# A nanobody against a ribosomal L7Ae/L30e/S12e/Gadd45 family protein

The nanobody covered an acidic helix, the loop after it and an exposed strand edge on its target, a ribosomal L7Ae/L30e/S12e/Gadd45 family protein from Alkalibacillus. All structures and binding outcomes here were predicted by computation, not measured.

Target sequence: MSYEKVVKAQKRLKIGAKQVQKAIKHGEALEVVIATDAERHVTDKIVDVAENHQIPVIEVDSMKELGQASGIDVNAATVAITK

Starting nanobody: QVQLQESGGGLVQAGGSLRLSCAASERTSRIKTMGWFRQGPGKEREFAAAISGRSGKTYYADSVKGRFTISRDNDKNTVYLQMNSLKPDDTAVYYCAATEVYGPLYLANEANVDYWGQGTQVTVSS

Predicted starting complex, target first:
């Protein structure tokens, strides 16, 4: 399950739209995770950037669960799993 | 349970066209990228085309680029492969493929395919 990948990534995470886009553009991202309950324009942008850089995008259903899996106390719309 | 059903295969003359369809057995949000592989006689199965279920971005193998077009319908449960200018070398079993991850290039790696169709035969006569 995709939350499990995020939990296992631990310190190989970039969290939030800005950090994720930077990680993609710098060639650091292996995979990107987006939450479906995040605002569509945010996730559409992330998917567009990731696909333009040929980075796979995994969908999960909850920003709350994604934040928890990432080890933070707040919601996360998106995370990148890095090298 | 996700099942993929291909249709539209058959016999066609070289230079002709065929349109393949692939439908998921039920509407499901799990399928994120769909595409096609093919296996010609005595050859390994190879990637042909893929389309993202979110962005609509496509990716094509060099051998079919410019001749094949992948598209999807509005409900995103069905993809189509329009095959034009067919050659005898296009003769193959065409397999629908899908994955739970967005990325046409991701699907191009056979190891990343989560769901396969049973295949439909396309035969191009000279």
């Amino acid at each position: 399950m995709s939350y499990e990948k995020v939990v296992k990534a631990q310190k190989r995470l970039k969290i939030g739209a800005k950090q994720v886009q930077k990680a993609i553009k710098h060639g650091e991202a292996l995979e990107v995770v987006i939450a479906t309950d995040a605002e569509r324009h945010v996730t559409d942008k992330i998917v567009d950037v990731a696909e333009n850089h040929q980075i796979p995008v995994i969908e999960v259903d909850s920003m709350k669960e994604l934040g928890q899996a990432s080890g933070i106390d707040v919601n996360a719309a998106t995370v990148a799993i890095t090298k | 349970q996700v099942q993929l059903q291909e249709s539209g295969g058959g016999l066609v003359q070289a230079g002709g066209s065929l349109r393949l369809s692939c439908a998921a057995s039920e509407r499901t949000s799990r399928i994120k990228t769909m595409g096609w592989f093919r296996q010609g006689p005595g050859k390994e199965r190879e990637f042909a085309a893929a389309i993202s279920g979110r962005s609509g971005k496509t990716y094509y193998a060099d051998s079919v680029k410019g001749r094949f077009t992948i598209s999807r319908d509005n409900d995103k449960n069905t993809v189509y492969l329009q095959m034009n200018s067919l050659k005898p070398d296009d003769t193959a079993v065409y397999y629908c493929a899908a994955t739970e991850v967005y990325g046409p290039l991701y699907l191009a790696n056979e190891a990343n395919v989560d769901y396969w169709g049973q295949g439909t035969q396309v035969t191009v006569s000279s």

Residues are numbered sequentially along each chain, not by an antibody scheme.

At the start, CDR2 faced the helix. Binder S52 and S55 hydrogen-bonded to target E51, binder R54 formed salt bridges with target D44 and E59, and binder K57 reached target D48 and N52. In CDR3, V101, Y102, L105 and Y106 lay along the target from Q54 to E59, while K32 of CDR1 paired with target E59. Each round began from the best design so far, the parent sequence.

## The strand edge and the helix glutamate

Round 1 combined S55N and Y102L, and predicted binding was sharply reduced. Binder S55 had hydrogen-bonded to target E51, and binder Y102 to target E59. Both hydroxyls were removed, but the variant could not be placed reliably, and neither swap could be blamed alone.

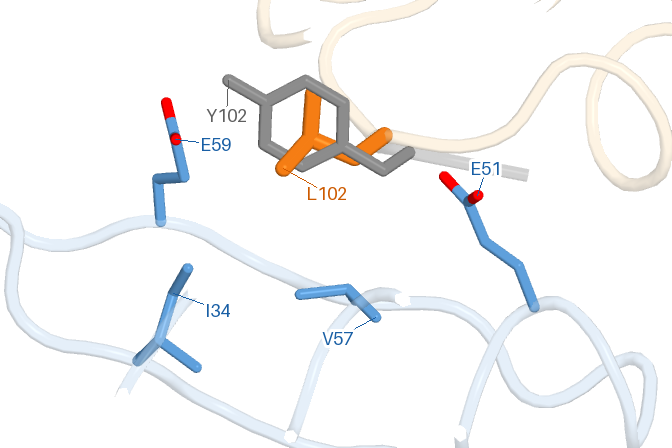
Y102L near target I34, E51, V57 and E59, with the old side chain gray, the new one orange and target residues blue. Here and below, any dashes link polar atoms that lie close in one sampled model; only those that persist from model to model count as bonds in the text.

Round 2, Y102L with Y106F, came out behind in the prediction. Binder L102 kept the backbone hydrogen bond to target V57 but lost the bond to E59, while binder F106 still rested on target P56. Packing against target T43 and I58 also disappeared. The missing hydrogen bond may explain the decline, and the survival of the pose with L102 cast suspicion on S55N in round 1.

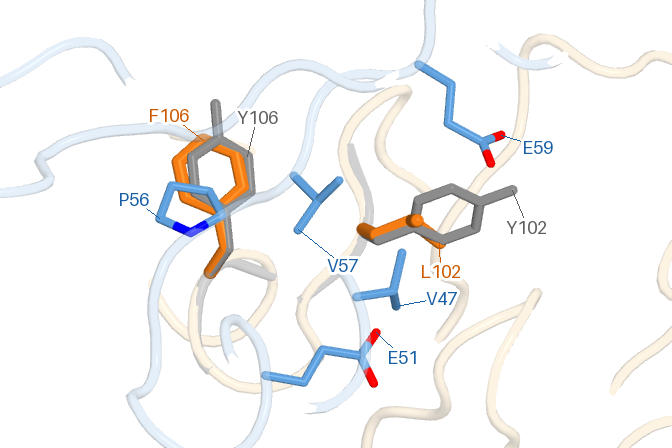
Y102L and Y106F beside target V47, P56, V57 and E59.

With S55R and G103Y in round 3, predicted affinity decreased steeply. Binder S55 had bonded to target E51, which binder G103 only grazed. No dependable pose emerged, perhaps because bulky side chains crowded that glutamate.

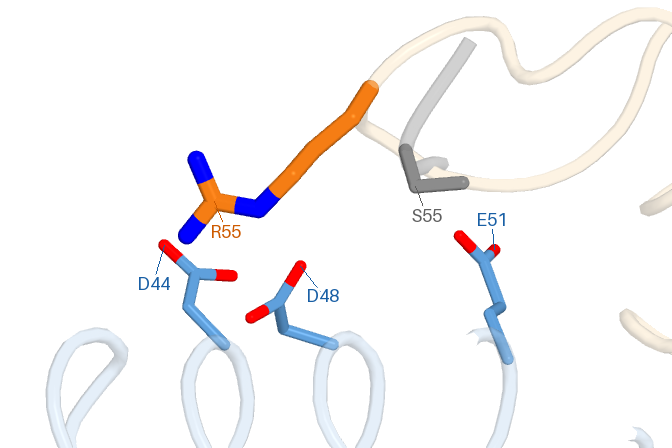
S55R near target D44, D48 and E51.

## CDR3 and the target loop

Round 4 tested Y106Q alone, which was predicted to bind far worse. The binder's tyrosine had lain against target P56, and with glutamine the placement became uncertain. Aromatic rings stack well on proline, and a flexible amide was probably a poor substitute.

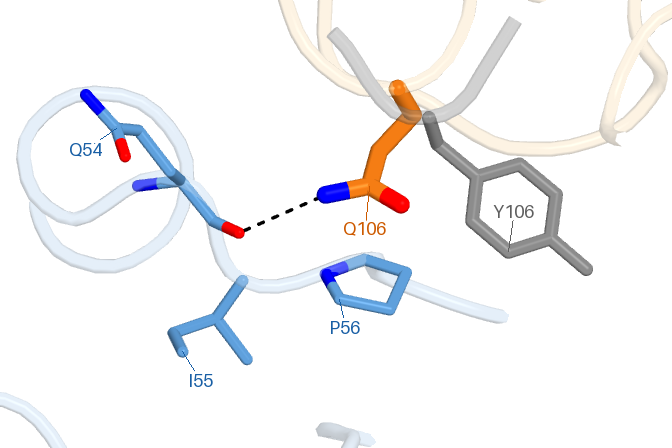
Y106Q beside target Q54, I55 and P56.

In round 5, L105V came out ahead in the prediction and entered the parent sequence. Valine leaned on target Q54 just as leucine had, so the contacts did not explain the gain.

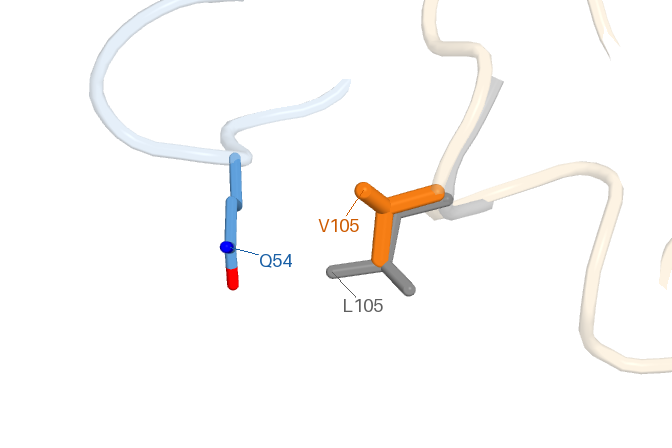
L105V next to target Q54.

Round 6 paired K32G with Y106N, and predicted binding was greatly reduced. The swaps removed the lysine that bridged to target E59 and the ring that covered target P56, leaving no trustworthy pose. Round 4 suggested that losing the ring could have been enough, so the lysine's worth stayed unknown.

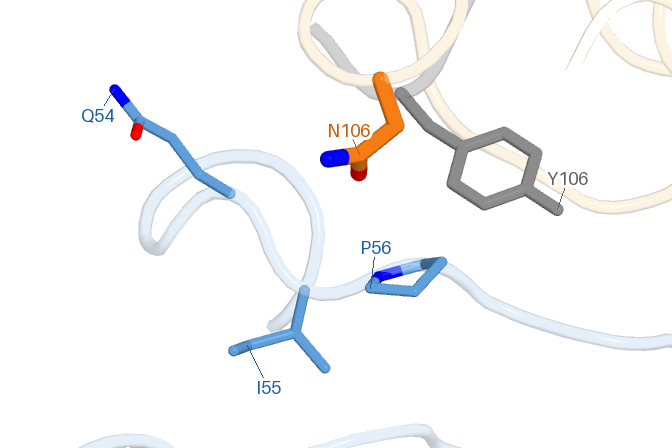
Y106N, overlaid on the earlier design's pose, near target Q54, I55 and P56.

S52R and V105Q, in round 7, fell far behind in the prediction. Binder S52 had hydrogen-bonded to target E51, and binder V105 had touched target Q54. The variant had no settled placement. Arginine can pair with glutamate but may have been too long here, though the polar swap at 105 could also have hurt.

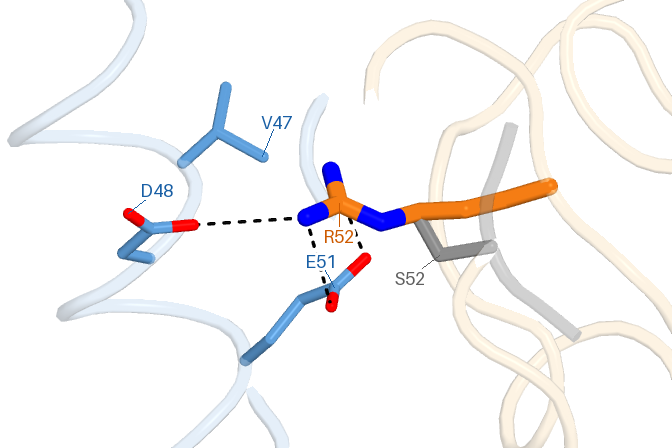
S52R near target V47, D48 and E51.

## The helix face and the middle of CDR3

Round 8 introduced R54H and G103S, and predicted affinity increased. Binder R54 had made salt bridges but also sat near the like charge of target R40. Histidine gave up those bridges, packed along target D44, V47, D48 and E51, and hydrogen-bonded to D48. Binder S103 picked up contact with target P56 as binder Y106 drew back from it. Relief of repulsion or the new contacts could have accounted for the gain. Both swaps were carried forward.

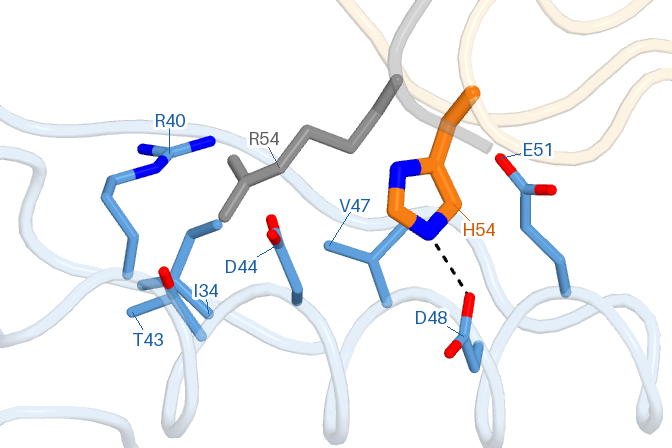
R54H among target R40, T43, D44, V47, D48 and E51.

Round 9, H54F with V101M, was predicted to bind much worse. Phenylalanine could not supply histidine's hydrogen bond to target D48, and methionine put a longer chain where valine had fitted against target P56 and I58. Either might explain why no reliable complex was obtained.

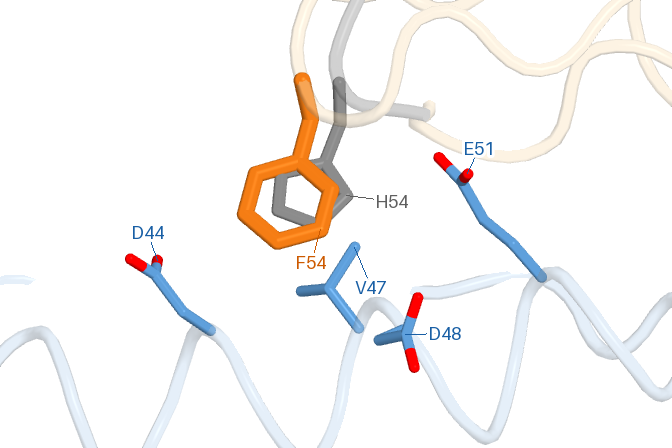
H54F facing target D44, V47, D48 and E51.

After P104I in round 10, predicted affinity decreased sharply. Neither residue made steady contact with the target, yet binder K57 lost its packing on target E51 and N52. Proline restricts the backbone, so it may have held CDR3 in a shape that supported the wider interface.

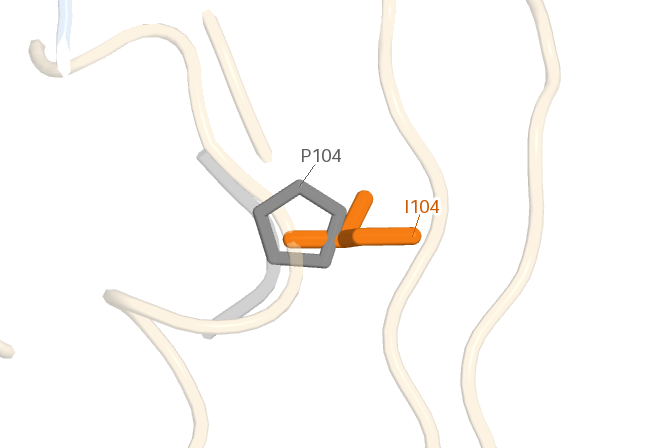
P104I, with no target residue near enough to be drawn.

## The helix end and the neighbouring loop and strand

Round 11 brought K57L and V101S, which came out far behind in the prediction. Binder K57 had lain across target E51 and hydrogen-bonded to N52, a bond leucine's side chain cannot make. Serine offered less nonpolar surface than valine to target P56 and I58. The pose was too uncertain to read new contacts.

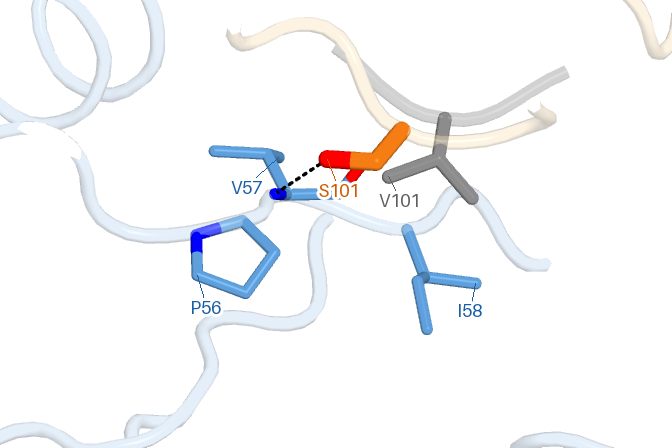
V101S beside target P56, V57 and I58.

In round 12, V101L and Y106L left predicted binding heavily reduced, with no convincing placement. Binder V101 had sat against target P56 and I58, whereas binder Y106 by then only brushed P56. Hydrophobic character alone was apparently insufficient at one or both positions.

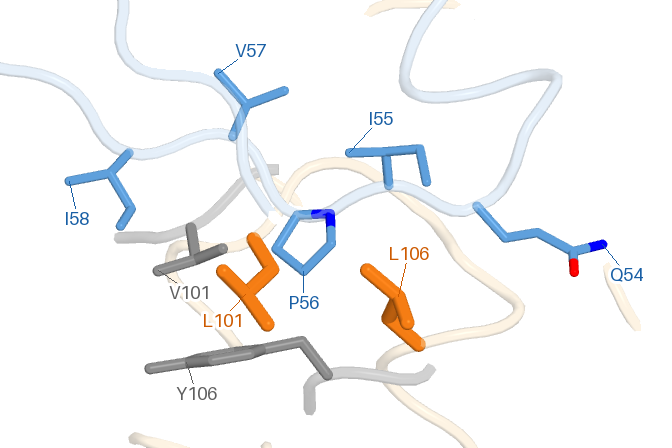
V101L and Y106L along target Q54 through I58.

Round 13 combined K57R with V101L and was predicted to bind far worse. Arginine preserved the charge near target E51 and N52, and leucine the nonpolar character near target P56 and I58, yet no firm pose remained. V101L, shared with round 12, was a plausible cause but was never tested alone.

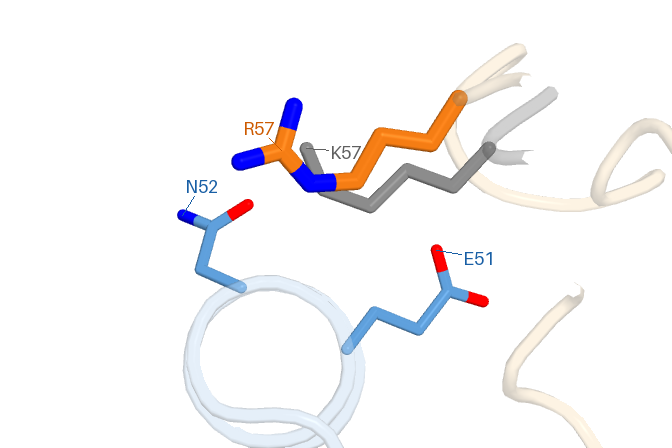
K57R near target E51 and N52.

With G53L and S103T in round 14, predicted binding was improved, and both joined the parent sequence. Where serine had touched target P56, threonine packed against target E51, Q54 and I55 and hydrogen-bonded to the I55 backbone. Binder Y106 also settled back onto target P56. Threonine's methyl and hydroxyl probably suited this partly polar site. Binder position 53 had no steady contact before or after, though an effect on loop shape remained possible.

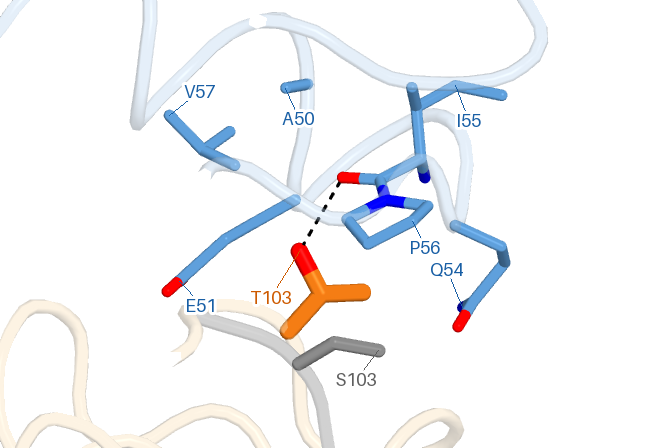
S103T among target E51, Q54, I55 and P56.

Round 15 tried S55Y and K57T, and predicted affinity decreased greatly. The replaced residues had hydrogen-bonded to target E51 and N52, respectively. Both newcomers had hydroxyls, but tyrosine may have been too large or threonine too short, and the binder could not be positioned with confidence.

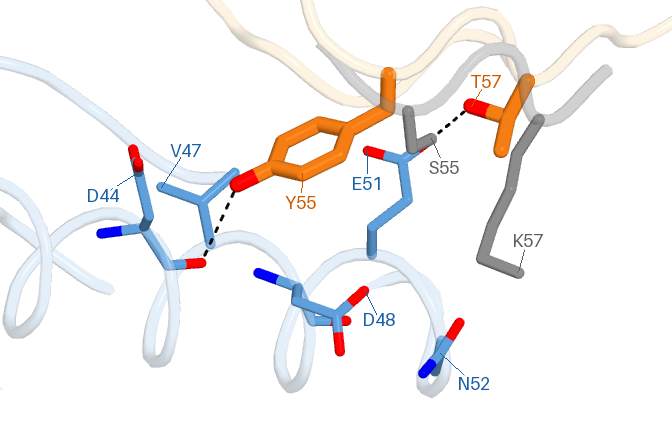
S55Y and K57T near target D48, E51 and N52.

V101P with T103I, in round 16, came out a long way behind in the prediction and gave no reliable pose. Isoleucine lacked threonine's hydroxyl, the likely partner of the target I55 backbone. Proline may also have distorted CDR3 just before binder Y102 paired with target V57.

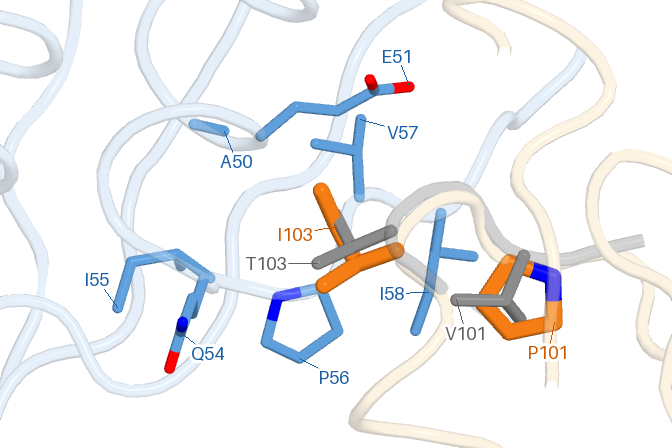
V101P and T103I near target E51, I55, P56 and I58.

Round 17 made the swaps S52A and V101G, and predicted binding was strongly reduced. They stripped away a hydroxyl that had bonded to target E51 and a side chain that had covered target P56 and I58. The placement became doubtful, and the two losses could not be separated.

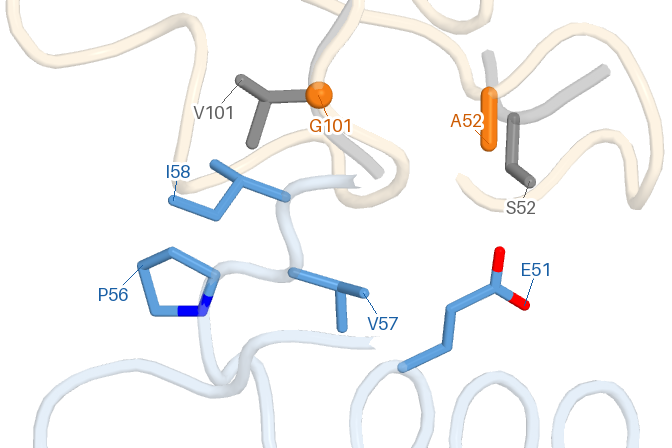
S52A and V101G near target E51, P56, V57 and I58.

## The whole interface

The best design came from round 14. It carried G53L, R54H, G103T and L105V relative to the starting nanobody, had a confidently modelled interface and was predicted to bind far better.

Final nanobody: QVQLQESGGGLVQAGGSLRLSCAASERTSRIKTMGWFRQGPGKEREFAAAISLHSGKTYYADSVKGRFTISRDNDKNTVYLQMNSLKPDDTAVYYCAATEVYTPVYLANEANVDYWGQGTQVTVSS

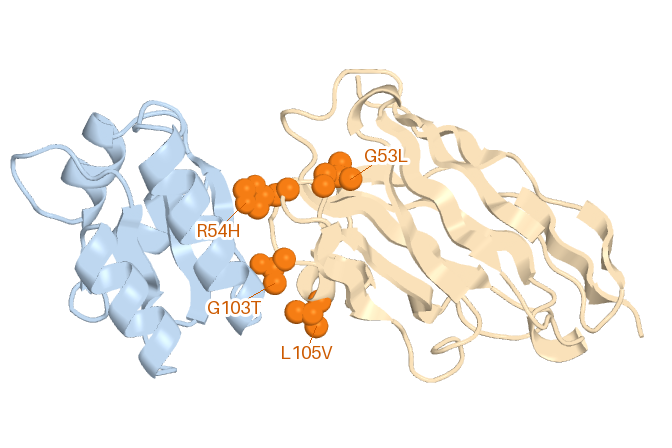
The final complex, with the target pale blue, the binder pale orange and side chains that differ from the start as orange spheres.

Along the target helix, the predictions favored compact hydrogen-bonding side chains: serines at binder 52 and 55 for target E51, and histidine at binder 54 for target D48. Lysines at binder 57 and 32 reached target N52 and E59, respectively.

Along the loop and strand, they favored valine at binder 101 against target P56 and I58, and tyrosine at binder 102, bonding to target V57 through its backbone and also to E59. Threonine at binder 103 met the target I55 backbone, valine at binder 105 met target Q54, and an aromatic ring at binder 106 covered target P56.

The clearest things to avoid, each tested alone, were glutamine in place of that ring and isoleucine in place of binder P104. Every variant that changed binder S52, S55, K57 or V101 was also predicted to bind far worse, though always alongside a second swap. Despite the acidic surface, no variant that added arginine came out ahead, which suggests that the predictions favored close fit and well-placed hydrogen bonds over extra positive charge.